Client: The target is a DUF6602 domain-containing protein, with this sequence: MASLVEIMDGVSGQLKATLEANRVAFEHRLTKGEAIEESVRAFFRRHLPDSIGVAHGQVIDRHGSISKQLDVILYDAAKTPVLFSDEAGGNRVIPVEGVIAAVEVKTALSSGDIAPLAESAQVLKSLESSAFYVPEGSIITNVTNAYGREWTALPPMYFVMAFEGPNLTTVRDKMQAAHIARPLHQRIDMACILNKGVVANSLSGSGGLEALPSPSSSIRAVETERSLLLFYLLMTRYVLQAGRPAIAIQNYLPRDFAF

The starting design is an 84-residue minibinder: SDDDEDEKLRQYYLSIANDQLKLIKMIRDAIKEVKAQGGSAENQAILAFLRQMLQLVENMFENFIEFQDSEEDQKELRAKFAAL

A model of the two together, with the target as the first chain:
Amino acid sequence: MASLVEIMDGVSGQLKATLEANRVAFEHRLTKGEAIEESVRAFFRRHLPDSIGVAHGQVIDRHGSISKQLDVILYDAAKTPVLFSDEAGGNRVIPVEGVIAAVEVKTALSSGDIAPLAESAQVLKSLESSAFYVPEGSIITNVTNAYGREWTALPPMYFVMAFEGPNLTTVRDKMQAAHIARPLHQRIDMACILNKGVVANSLSGSGGLEALPSPSSSIRAVETERSLLLFYLLMTRYVLQAGRPAIAIQNYLPRDFAF
Amino acid sequence: SDDDEDEKLRQYYLSIANDQLKLIKMIRDAIKEVKAQGGSAENQAILAFLRQMLQLVENMFENFIEFQDSEEDQKELRAKFAAL
Repeated sequence: MASLVEIMDGVSGQLKATLEANRVAFEHRLTKGEAIEESVRAFFRRHLPDSIGVAHGQVIDRHGSISKQLDVILYDAAKTPVLFSDEAGGNRVIPVEGVIAAVEVKTALSSGDIAPLAESAQVLKSLESSAFYVPEGSIITNVTNAYGREWTALPPMYFVMAFEGPNLTTVRDKMQAAHIARPLHQRIDMACILNKGVVANSLSGSGGLEALPSPSSSIRAVETERSLLLFYLLMTRYVLQAGRPAIAIQNYLPRDFAF
Repeated sequence: SDDDEDEKLRQYYLSIANDQLKLIKMIRDAIKEVKAQGGSAENQAILAFLRQMLQLVENMFENFIEFQDSEEDQKELRAKFAAL
């Protein structure tokens, strides 16, 4: 009878094999850069519930502020109106209220990439997520706890996924340096270097790993051949629980708008 | 030739799908074994994890059926899955 370790190794190996097979399939139809990004989007479409939309493009808030171009946008497909989708089927504009996470994809991460990625994370996470229906007459009210705070909806998360990269301790140190000037909720939350492991958060006193930082956590480099499985399990703890109130898209209109 | 590369790619995808079937059987057998050990809280946690992993690998397998150009290959893989 197989041990849990043997099963975990088998599952992790198969996650990587399916991701690589997606890449191989797309390289017959796309450039290599497009194939890598599309392979990751296809991976999420197949391994997350259909209620989670997968797109690339930009995120916008009610004031018209926009994110940088994002390789992967995970959003609440059941509740999020898509404000723009080009006919090529690629680029979308997503209201920030519906965004669950962004995942930035690198073929090979360099240490010089971390600062621009931290800037991208901050631009996304500083967008105003406020256009929700007031819960007047609501019977059920939920509160999300993350980043040491209570939220109406989980703020957008930001992950980095690279097929190759520098030593995990270098990534950890560069992320620490980039995060000094940034609030917990405006940072790169977690990084995965597929051939090396994961840079995630370790809770004080428990030793447990989390996708998101908290006031008591520290950044940890975790070397493992189970990198994609670990990343997926840590990510889905938050992604699959990310609830939100109904989005009041009319709050995107100017107050003086005439019909 | 392009025919040789197409056949190598087909065999590559078939090998991945067959490895997934082996893993599905391994997880199903582990579920049976843990069920036979009784209903302790530890065993219930292990069962929950194993069922989650089983769902994940079954989803992967359905994905790889879509990569088969041949309806005959798809039918063969589905028959192998049904025989588990």

Consultant: Every structure and binding effect discussed here is predicted by computation, not measured.

Client: The first trial makes N63Q, in the binder's second helix. What happens?

Consultant: Predicted affinity is much higher, and this variant becomes the incumbent, the design that further mutations build on. N63 rests against target R46; Q63 keeps that contact and adds a hydrogen bond to target N22, probably because an extra methylene lets the amide reach it. Elsewhere, binder M53 picks up target L229 and binder N59 meets R46, while binder I16 and F67 ease away from target A17 and N22, respectively.

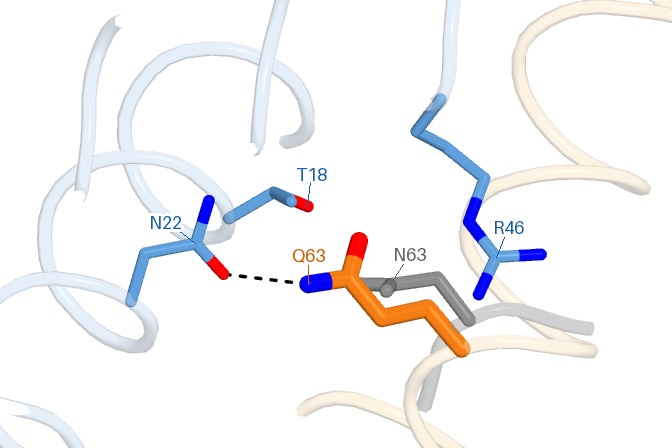
N63Q, with the old side chain in gray, the new one in orange, and target T18, N22 and R46 in blue. Dashes in these pictures mark polar contacts in a single prediction; the description keeps to bonds found in a majority of the models.

Client: What about I46A, in the same helix?

Consultant: Predicted affinity is about the same, so the incumbent stays. I46 leans on target L4, whereas the small alanine has no lasting contact with the target. That particular hydrophobic contact appears to contribute little.

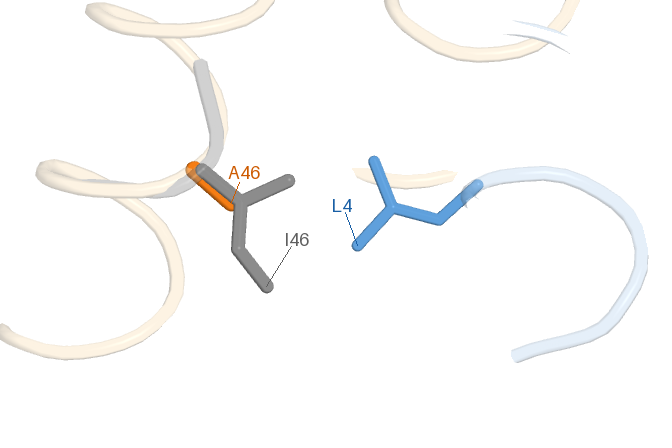
Binder mutation I46A beside target L4.

Client: How does L9Y, in the first helix, fare?

Consultant: It gives much lower predicted affinity and is dropped. L9 only grazes target V24, while tyrosine lies against both V24 and target H28. The added contact doesn't explain the loss, though a large, rigid ring with a polar hydroxyl may fit this spot poorly.

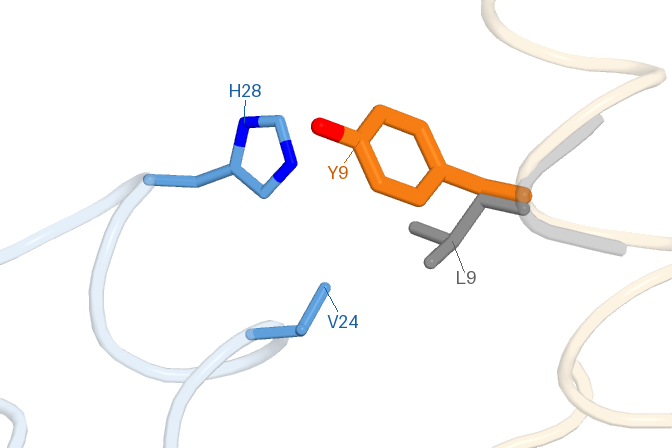
L9Y shown with target V24 and H28.

Client: And Q20L, further along that helix?

Consultant: Predicted affinity is lower, so Q20 stays. The glutamine both touches target Q14 and hydrogen-bonds to it. Leucine preserves the touch, but its side chain can neither donate nor accept a hydrogen bond. Losing that bond is the likely cost, even though binder F67 gains a contact with target A21.

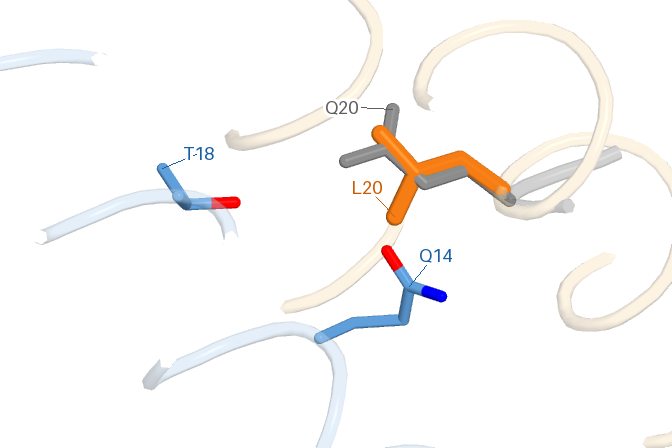
Q20L near target Q14 and T18.

Client: The next trial pairs L23V with Q37M, both in the first helix. What is the result?

Consultant: There is no real change in predicted affinity, and neither mutation is kept. L23 spans target G10, V11 and Q14, while the shorter valine reaches only G10. Binder position 37 has no persistent target partner either way. Binder M26 gains target E6, binder L56 gains target L15, and binder N59 loses target R46. These shifts may cancel, but the mutations' separate effects are unknown.

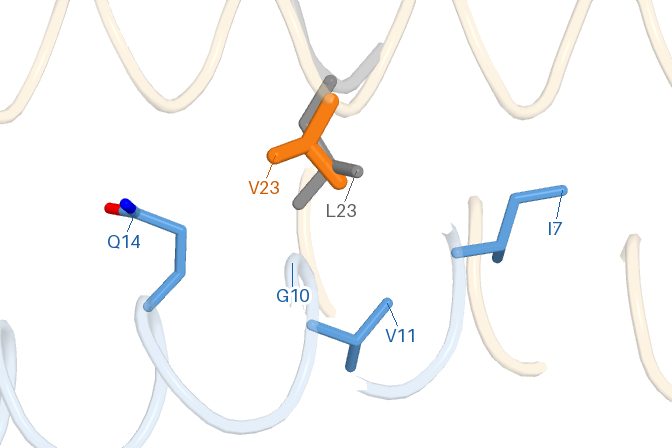
L23V among target I7, G10, V11 and Q14.

Client: What does Q20K do?

Consultant: Predicted affinity is far lower, and the incumbent stands. Where Q20 hydrogen-bonds to target Q14, the lysine variant cannot be placed reliably on the target, so its contacts are unknown. With both a hydrophobic and a positively charged replacement doing worse, the position seems to favor glutamine's neutral amide.

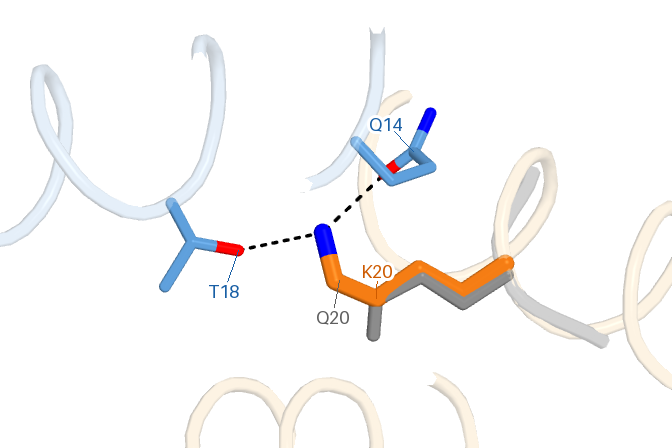
Q20K with target Q14 and T18.

Client: How about L56F in the second helix, together with D69L in a loop?

Consultant: The pair has much lower predicted affinity and is discarded. In the incumbent, L56 nestles against target H47 and Y232, and binder D69 has no regular contact with the target. The variant yields no trustworthy bound arrangement. Crowding by the ring or loss of a loop charge could be responsible; this trial cannot separate them.

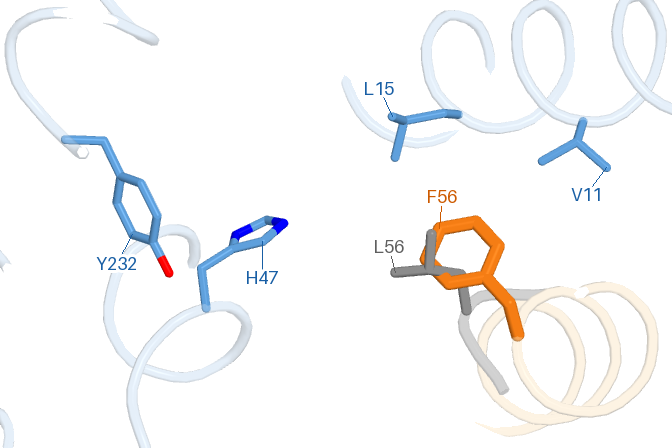
L56F amid target V11, L15, H47 and Y232.

Client: And L56V on its own?

Consultant: Predicted affinity comes out lower, so leucine remains. Valine touches target L15 but gives up target H47 and Y232. It is still hydrophobic, but it is shorter and branches next to the backbone, so it probably cannot reach those aromatic side chains.

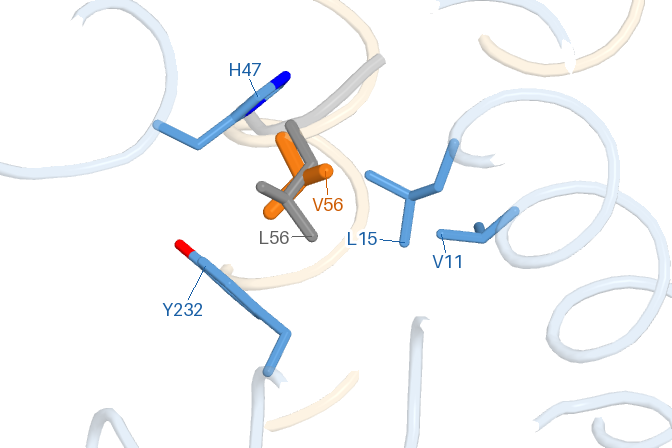
L56V amid target V11, L15, H47 and Y232.

Client: Back in the first helix, what comes of I16H?

Consultant: Predicted affinity is higher, and I16H joins N63Q in the incumbent. I16 merely brushes target Q14, A17 and A21. Histidine settles against A17 and hydrogen-bonds to Q14, which is also the partner of binder Q20. A ring that offers both a flat surface and polar nitrogens plausibly explains the gain, which comes despite binder L50 losing target I7 and binder M60 losing target H47.

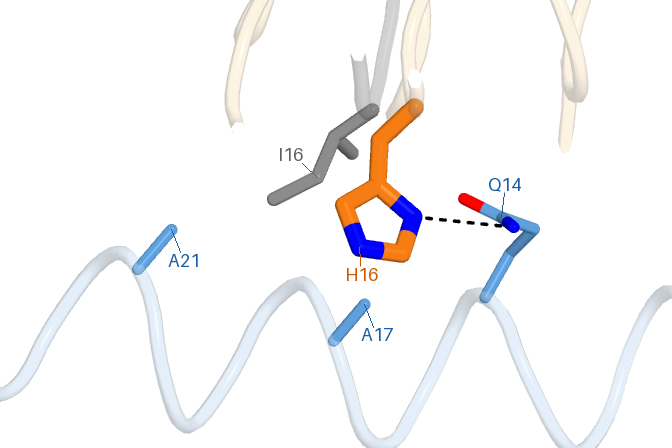
I16H alongside target Q14, A17 and A21.

Client: What happens with L9S?

Consultant: Much lower predicted affinity rules it out. In the current incumbent L9 sits against target V24; with serine, no dependable complex emerges. Serine is small, polar and less favorable in a helix, so it may cost both hydrophobic contact and helix stability. Taken with L9Y, this suggests that a medium-sized aliphatic side chain suits the position.

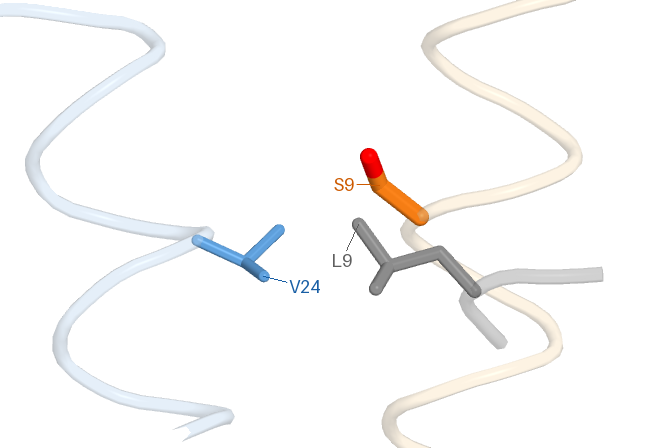
L9S next to target V24.

Client: And Y13E, one helical turn along?

Consultant: Predicted affinity is far lower, so Y13 is retained. The tyrosine covers target A21, while the glutamate variant's placement is too uncertain to read contacts from. Alanine's methyl group offers a nonpolar surface for a ring and nothing to pair with a charge, which may explain the preference.

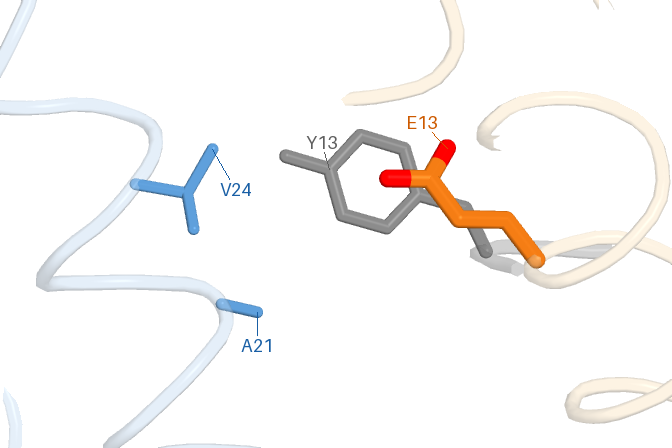
The Y13E variant laid onto the earlier design's pose, with target A21 and V24.

Client: Another trial combines D6E in the first helix with N59E in the second. How does it compare?

Consultant: It has higher predicted affinity, and both mutations enter the incumbent. N59 touches target R46; E59 keeps that contact and also reaches target H47, forming a hydrogen bond. A longer, negatively charged side chain plausibly suits this arginine and histidine patch. Binder position 6 has no sustained target contact before or after. The contacts therefore point toward N59E, but neither mutation is tested alone, so the credit stays with the pair.

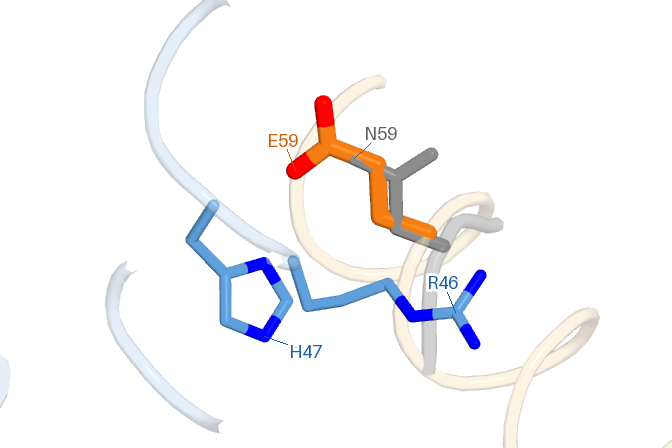
N59E with target R46 and H47.

Client: What if Y13E comes with A45R, in the second helix?

Consultant: Predicted affinity is much lower, and neither is adopted. The incumbent's Y13 lies on target A21, its A45 has no stable target partner, and the variant has no reliable docked position. Y13E is damaging by itself in the earlier trial, so it probably suffices here. A45R brings no rescue, and its own effect is unknown.

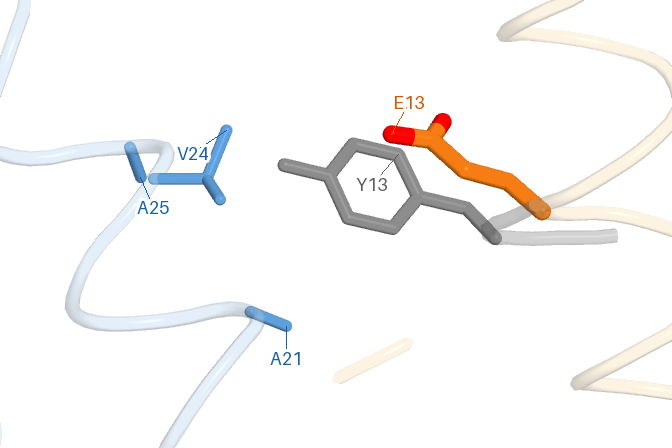
Y13E overlaid on the earlier design's pose, with target A21, V24 and A25.

Client: What does L56F do alone?

Consultant: It leaves predicted affinity far lower, so the incumbent holds. L56 fits among target L15, H47 and Y232, and with phenylalanine the binding mode becomes uncertain. The mutation is thus harmful without D69L. Since valine also does worse, the likeliest reading is a pocket matched to leucine, with valine too short and phenylalanine too bulky.

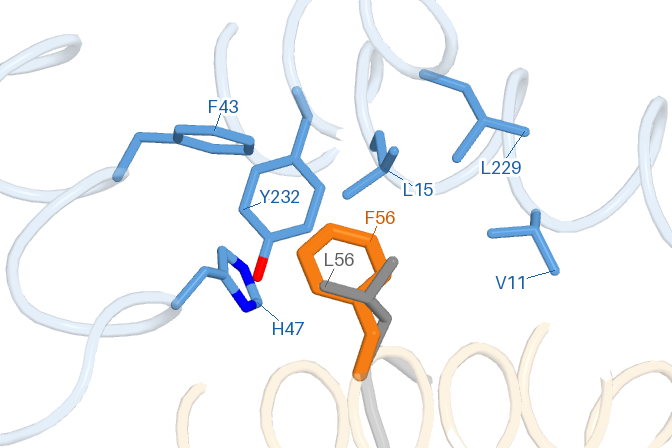
L56F superimposed on the earlier design's pose, with target V11, L15, F43, H47, L229 and Y232.

Client: How does E33D, in the first helix, turn out?

Consultant: Predicted affinity is essentially unchanged, and E33 stays. Glutamate touches target M1, whereas aspartate, with the same charge and less reach, holds no consistent contact. This edge of the interface seems to matter little.

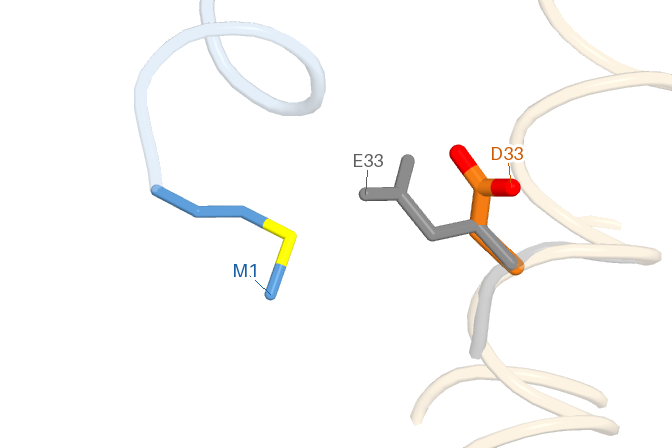
E33D near target M1.

Client: And H16V together with L56F?

Consultant: Together they give much lower predicted affinity, and both are rejected. In the incumbent, H16 hydrogen-bonds to target Q14 and rests on target A17, while L56 meets target L15, H47 and Y232. No credible placement is available for the variant. L56F could account for the drop by itself. Valine cannot make histidine's hydrogen bond, but its share of the loss is unresolved.

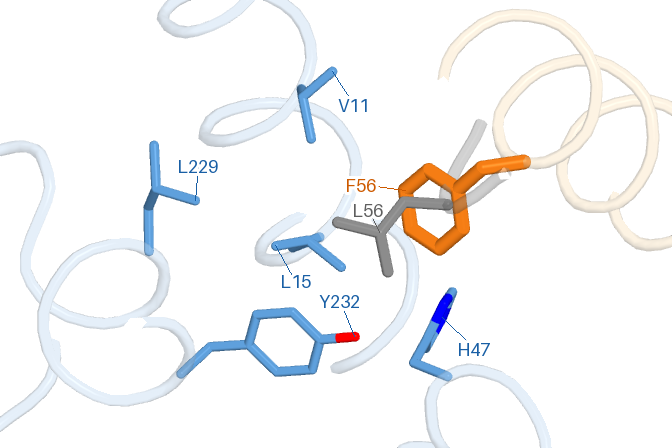
L56F with target V11, L15, H47, L229 and Y232.

Client: Which design is best overall?

Consultant: The incumbent carrying D6E, I16H, N59E and N63Q. Its predicted affinity is much higher than the starting design's, and its interface is modelled with confidence. Its sequence is: SDDDEEEKLRQYYLSHANDQLKLIKMIRDAIKEVKAQGGSAENQAILAFLRQMLQLVEEMFEQFIEFQDSEEDQKELRAKFAAL

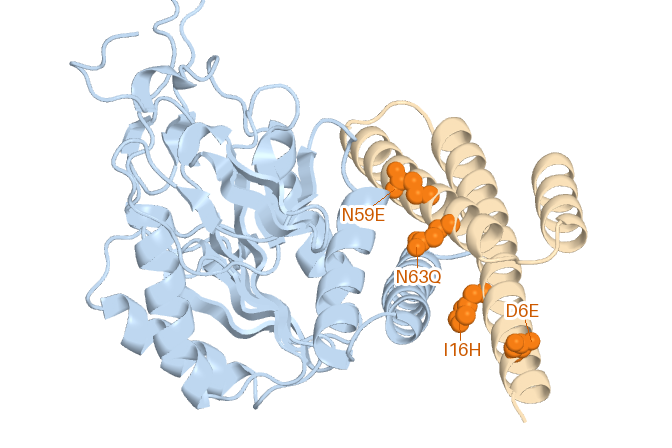
The whole final complex, with the target in pale blue, the binder in pale orange, and side chains that differ from the start as orange spheres.

Client: So what does this target want from a binder?

Consultant: The predictions favor two helices that lay hydrophobic side chains along the target's largely helical surface. Binder M26 and I27 cover target I7, binder F49 meets target M8, binder M53 and V57 meet target V11, and binder M60 lies on target L15 and T18, although no trial varies these positions. Among those tested, the favored choices are leucine at binder position 56 against target L15, H47 and Y232, leucine at 9 against target V24, and tyrosine at 13 over target A21.

Around that surface, the predictions favor polar side chains long enough to reach a partner: binder Q63 for target N22, and binder H16 and Q20 for target Q14. Acidic residues appear to suit target R46 and H47, where binder E59, favored in combination with E6, hydrogen-bonds to the histidine, and binder E66 forms a salt bridge with the arginine.

Shorter side chains look tolerable at binder positions 33 and 46, and at 23 when paired with Q37M. The predictions argue against phenylalanine or valine at 56, tyrosine or serine at 9, glutamate at 13, and leucine or lysine at 20.